User: The target is the bacterial outer membrane protein assembly factor BamE: MRFTTLCLALSAFVLLACGPPSKHDILSKAETITTKSELEAELGSPSERSKLGPIETWTYQAKDGEVTFLITGDVVRLQATD

The starting nanobody is: EVQLVESGGGLVQPGGSLTLSCAASGFTISDREMAWYRQAPGKKRELVAFIAPDGSTYYMDSVKGRFTISRDNAKNSVYLQMNSLRAEDTAVYYCAAIETDTLALSWGQGTLVTVSS

How does it sit on the target?

Advisor: It lies mainly against BamE's strands. Numbered sequentially along each chain, binder L47, F50 and Y58 cover target residues L52 to I55, while CDR3 meets target L70, R77 and L78. In the framework, Y37 hydrogen-bonds to target Q79, and K44 forms salt bridges with target E48 and E66. All structures and outcomes here are computed, not measured.

User: True or false: F50N weakens the nanobody's binding.

Advisor: True, it is predicted to bind more weakly. In CDR2, F50 rests against target I55, and with asparagine the binder has no reliable placement. A small polar amide probably cannot replace that hydrophobic contact.

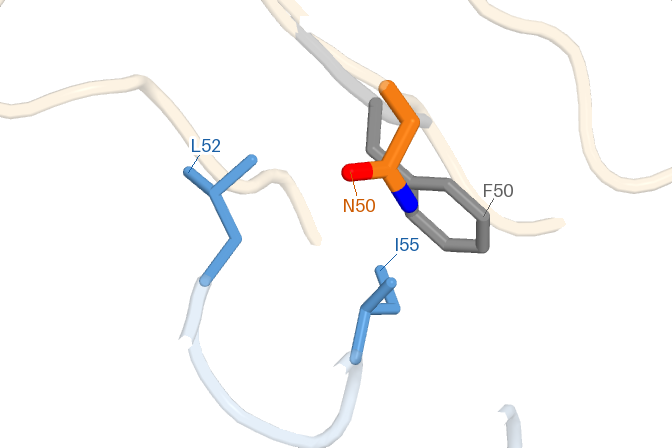
F50N is overlaid on the earlier pose, with the old side chain gray, the new one orange, and target L52 and I55 blue. Dashes in these pictures mark polar contacts in a single prediction; the text goes by what most predictions agree on, which may be fewer bonds.

User: Does Y58L make a better or a worse binder?

Advisor: A worse one, by prediction. This CDR2 tyrosine lies against target L52, G53 and P54, where a strand runs into a loop. The leucine variant has no dependable pose, suggesting that hydrophobicity alone is not enough here.

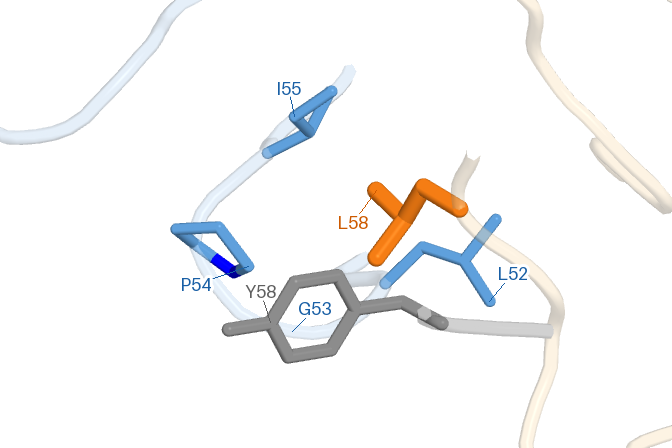
Y58L is shown with target L52, G53, P54 and I55.

User: Is Y58K worth pursuing for binding?

Advisor: No, it is expected to bind worse, and its pose is uncertain too. A flexible, charged lysine seems a poor replacement for a flat ring against the target's L52 to P54 stretch.

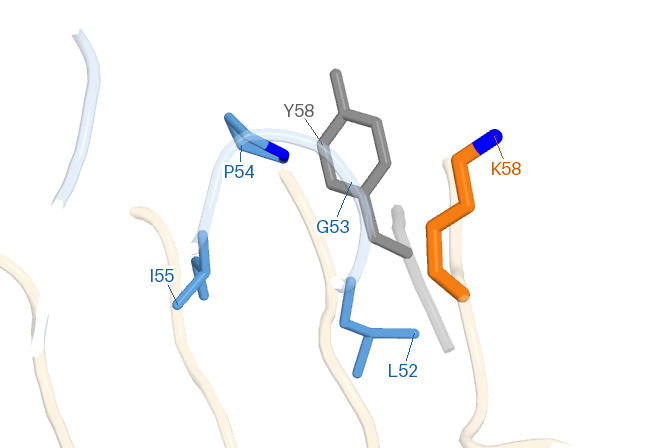
Y58K appears beside target L52, G53, P54 and I55.

User: True or false: T100L makes a weaker binder.

Advisor: False; predicted binding barely shifts. T100 in CDR3 only grazes target R77, and leucine finds no lasting contact, so its extra hydrophobic surface apparently goes unused.

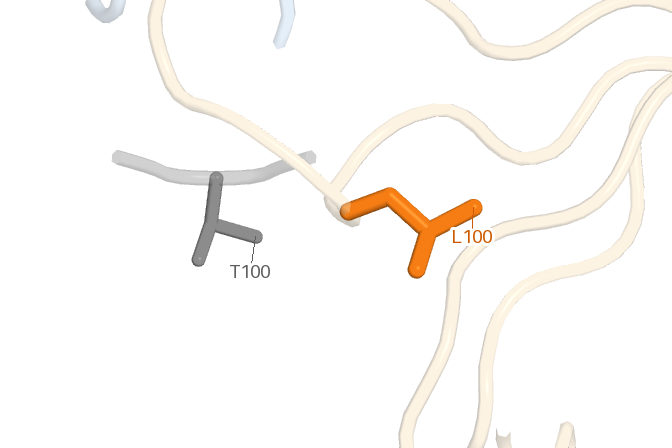
T100L is shown with the old binder overlaid on the new pose and no target residue near enough to draw.

User: Is the binder better or worse with L103I?

Advisor: Neither; it stays comparable in the prediction. Binder L103 leans on target R77 and shares a backbone hydrogen bond with target L78. Isoleucine instead packs against L78, perhaps an even trade. The start remains the best design so far.

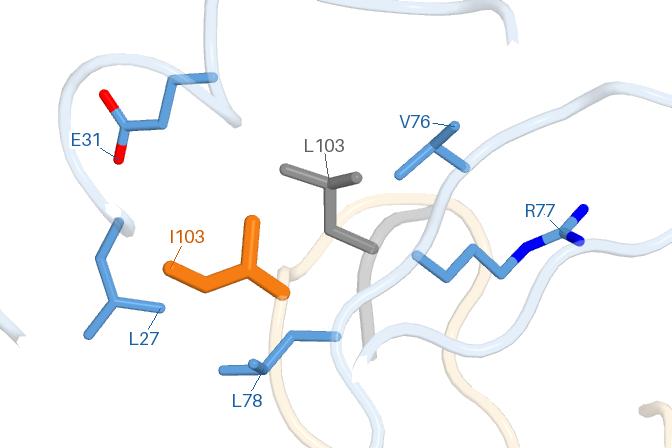
L103I is shown among target L27, E31, V76, R77 and L78.

User: Is I98M worth pursuing?

Advisor: Yes, it is predicted to bind better. In CDR3, I98 touches target R77, whereas methionine reaches both R77 and L70. Its longer, unbranched chain plausibly bridges the leucine and the arginine's nonpolar stem. This variant becomes the best design so far.

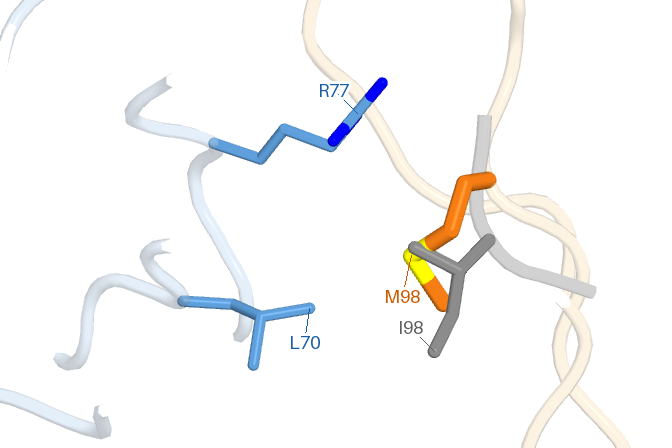
I98M is shown with target L70 and R77.

User: True or false: adding E33D weakens that design.

Advisor: True, predicted binding becomes far weaker. In that design, CDR1's E33 forms a salt bridge with target R77, and with aspartate no trustworthy pose emerges. The charge is the same, but a side chain one carbon shorter may not reach.

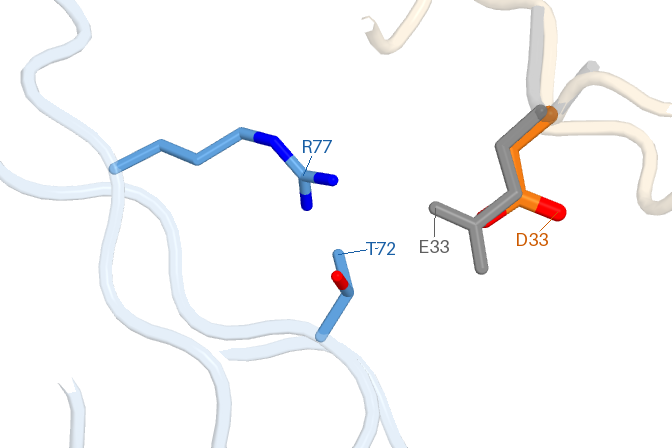
E33D is overlaid on the earlier pose beside target T72 and R77.

User: Does Y58I help or hurt binding?

Advisor: It is predicted to hurt greatly. Binder Y58 here contacts target L52, P54 and I55, while the isoleucine variant cannot be placed with confidence. A branched side chain probably cannot cover the loop as the ring does.

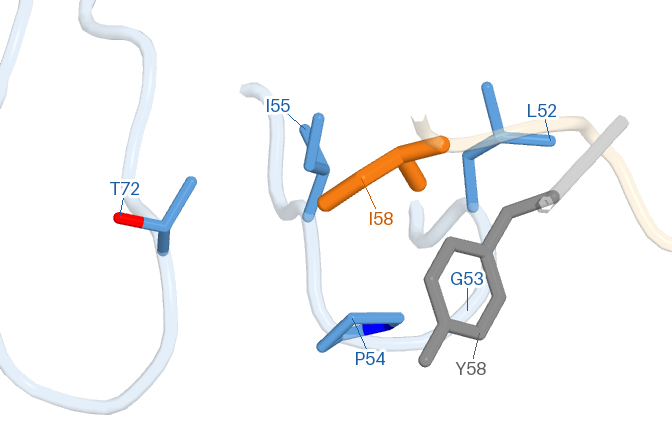
Y58I appears with target L52, G53, P54, I55 and T72.

User: Is A104R a step worth taking for binding?

Advisor: Yes, modelled binding improves. Alanine at this CDR3 position only brushes target R77, and arginine only brushes R77 and L78, so the contacts do not explain the gain. The best design so far is now I98M+A104R.

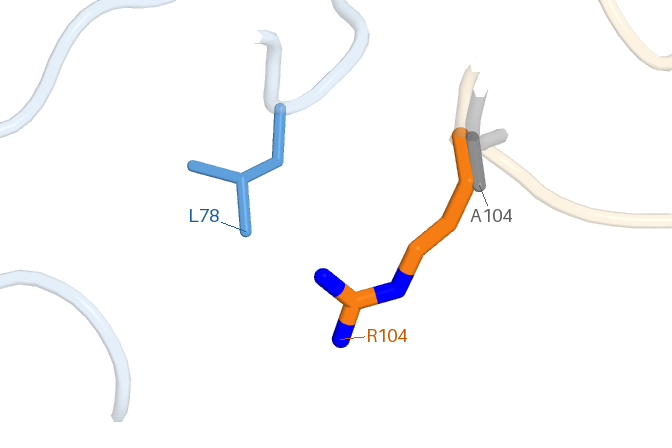
A104R is shown beside target L78.

User: True or false: L105I makes the binder weaker.

Advisor: False, it is predicted to become stronger. Isoleucine keeps leucine's contacts with target L70 and R77 and adds target Q79, so branching nearer the backbone may suit this strand surface. Elsewhere, binder Y58 gains contact with target I55 as binder L47 loses it, and binder L103 gives up its packing against target R77 and its backbone bond to target L78. The substitution is carried forward with the other two.

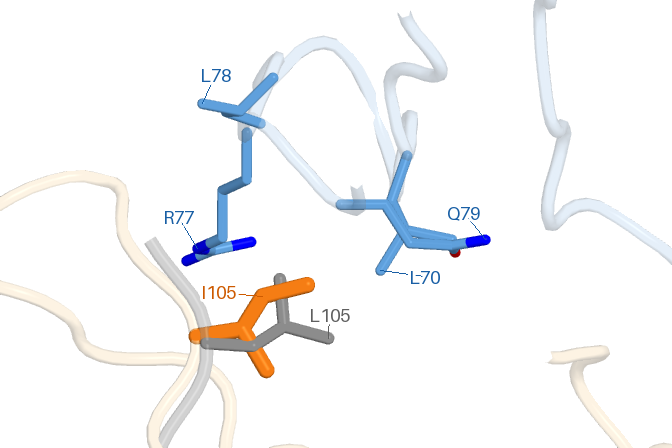
L105I is shown with target L70, R77, L78 and Q79.

User: Does L103G leave a better or a worse binder?

Advisor: A worse binder, as computed. Binder L103 now rests on target T34, whereas glycine merely skims target V76, R77 and L78. Removing the side chain loses that packing and may also loosen CDR3.

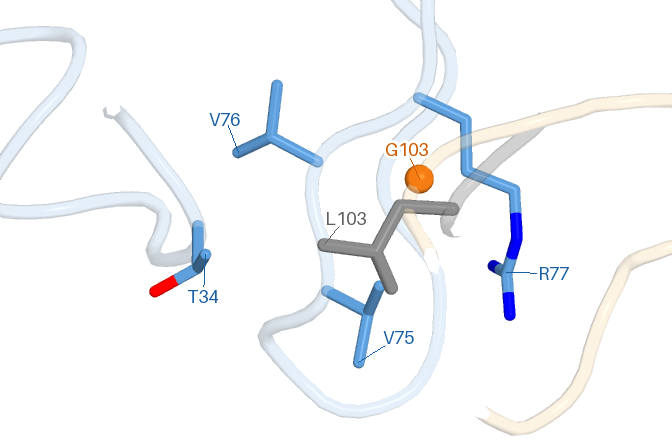
L103G appears with target T34, V75, V76 and R77.

User: Is Y58L worth pursuing on the best design so far?

Advisor: No, here it is predicted to bind far worse. The tyrosine spans target L52, G53, P54 and I55, and leucine again leaves the pose unresolved. The CDR3 substitutions apparently cannot make up for losing this ring.

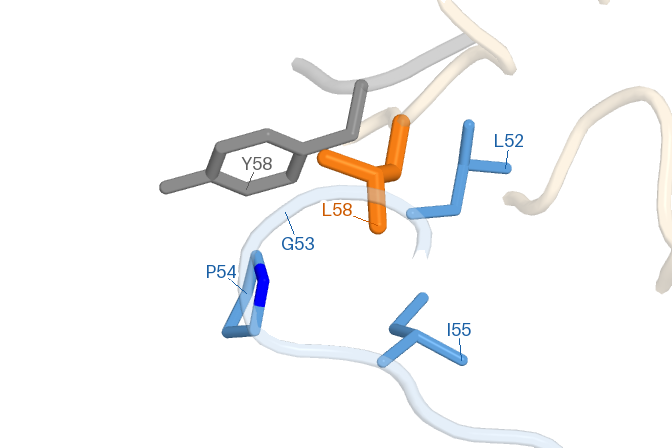
Y58L is shown against target L52, G53, P54 and I55.

User: True or false: M98V weakens binding.

Advisor: True, and the predicted loss is large. Valine keeps contact with target R77 but loses target L70, which supports the idea that reach matters here. Binder E99 also loses its backbone hydrogen bond to R77, and binder Y58 its contact with target G53. Binder L103 moves from target T34 back to R77 and L78, evidently without compensating.

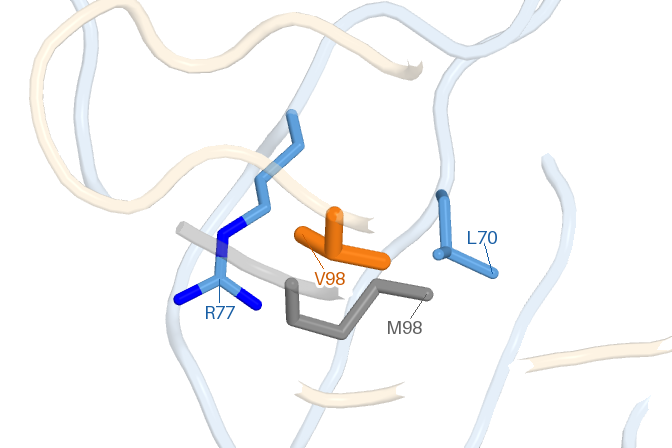
M98V is shown with target L70 and R77.

User: Is binding better or worse with T100V?

Advisor: Neither; it is expected to stay comparable. Neither threonine nor the similarly shaped valine keeps a steady hold on the target, so the hydroxyl probably matters little.

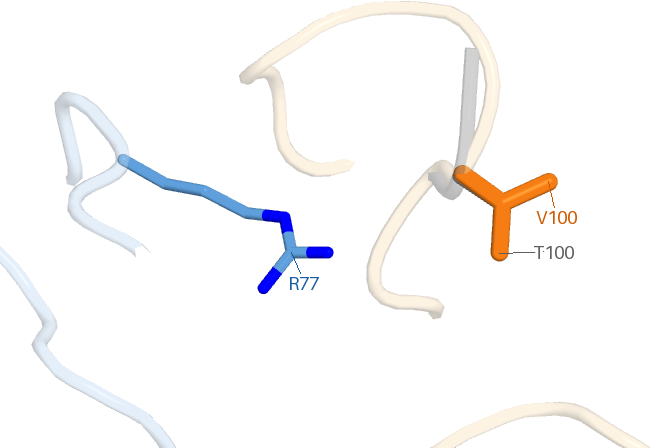
T100V appears near target R77.

User: Is the L103D variant worth pursuing?

Advisor: No, its predicted binding is worse. Leucine's contact with target T34 gives way to aspartate lying against target R77. Despite the opposite charges, no salt bridge appears, so the lost nonpolar packing may go unrepaid.

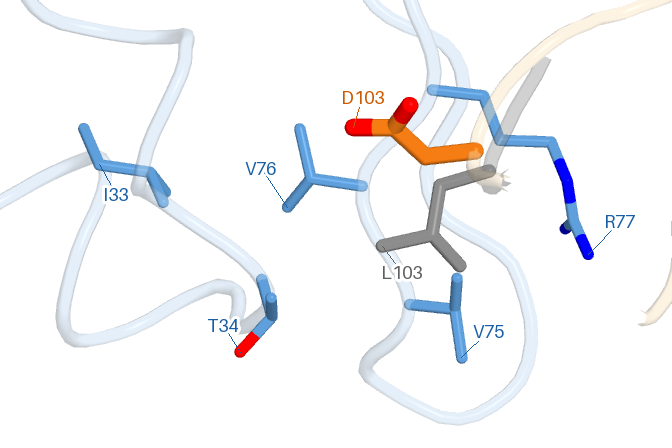
L103D is shown among target I33, T34, V75, V76 and R77.

User: True or false: E99D makes a weaker binder.

Advisor: False; computed binding hardly moves. Both residues make a backbone hydrogen bond to target R77, which should depend little on their side-chain length. Binder E33 picks up target T72 and binder L103 picks up target V75, while binder Y58 loses target G53. The substitution is not kept.

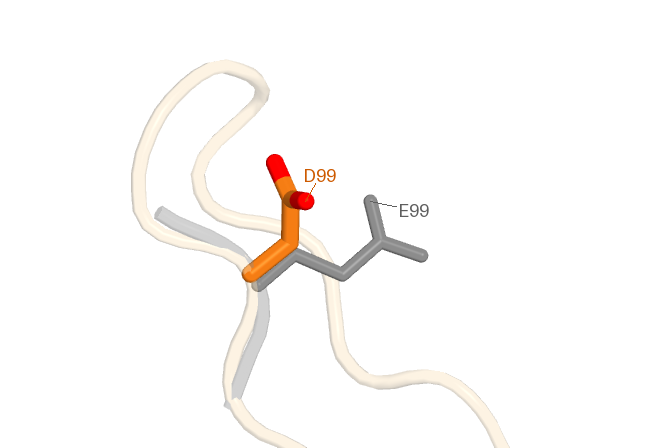
E99D is shown with no target residue close enough to draw.

User: Which design ranks highest overall?

Advisor: I98M+A104R+L105I, which has a confidently modelled interface and is predicted to bind far better than the start. Its sequence is: EVQLVESGGGLVQPGGSLTLSCAASGFTISDREMAWYRQAPGKKRELVAFIAPDGSTYYMDSVKGRFTISRDNAKNSVYLQMNSLRAEDTAVYYCAAMETDTLRISWGQGTLVTVSS

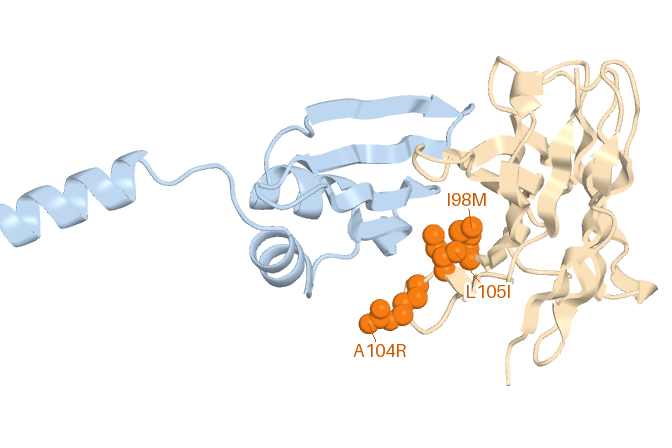
The whole final complex shows the target in pale blue and the binder in pale orange, with side chains that differ from the start as orange spheres.

User: What does this target want from a binder?

Advisor: The predictions favor covering two patches. At target L52 to I55, they favor aromatic rings at binder positions 50 and 58. Around target L70, R77 and Q79, they favor a long, flexible methionine at binder position 98, isoleucine at 105, and a glutamate at 33 that can reach the arginine's charge.

Binder position 103 does best with a bulky hydrophobic residue, and arginine is favored over alanine at 104 for unclear reasons. Positions 99 and 100 tolerate the substitutions tried, without gain. Framework Y37, K44 and L47 contact target Q79, E66 and L52 respectively, though no step tests them.

The predictions argue against shortening binder E33 or M98, putting glycine or aspartate at 103, or trading the rings for asparagine at 50 or for leucine, isoleucine or lysine at 58. Where a side chain carries the contact, they favor matching its reach and shape as well as its charge or hydrophobicity.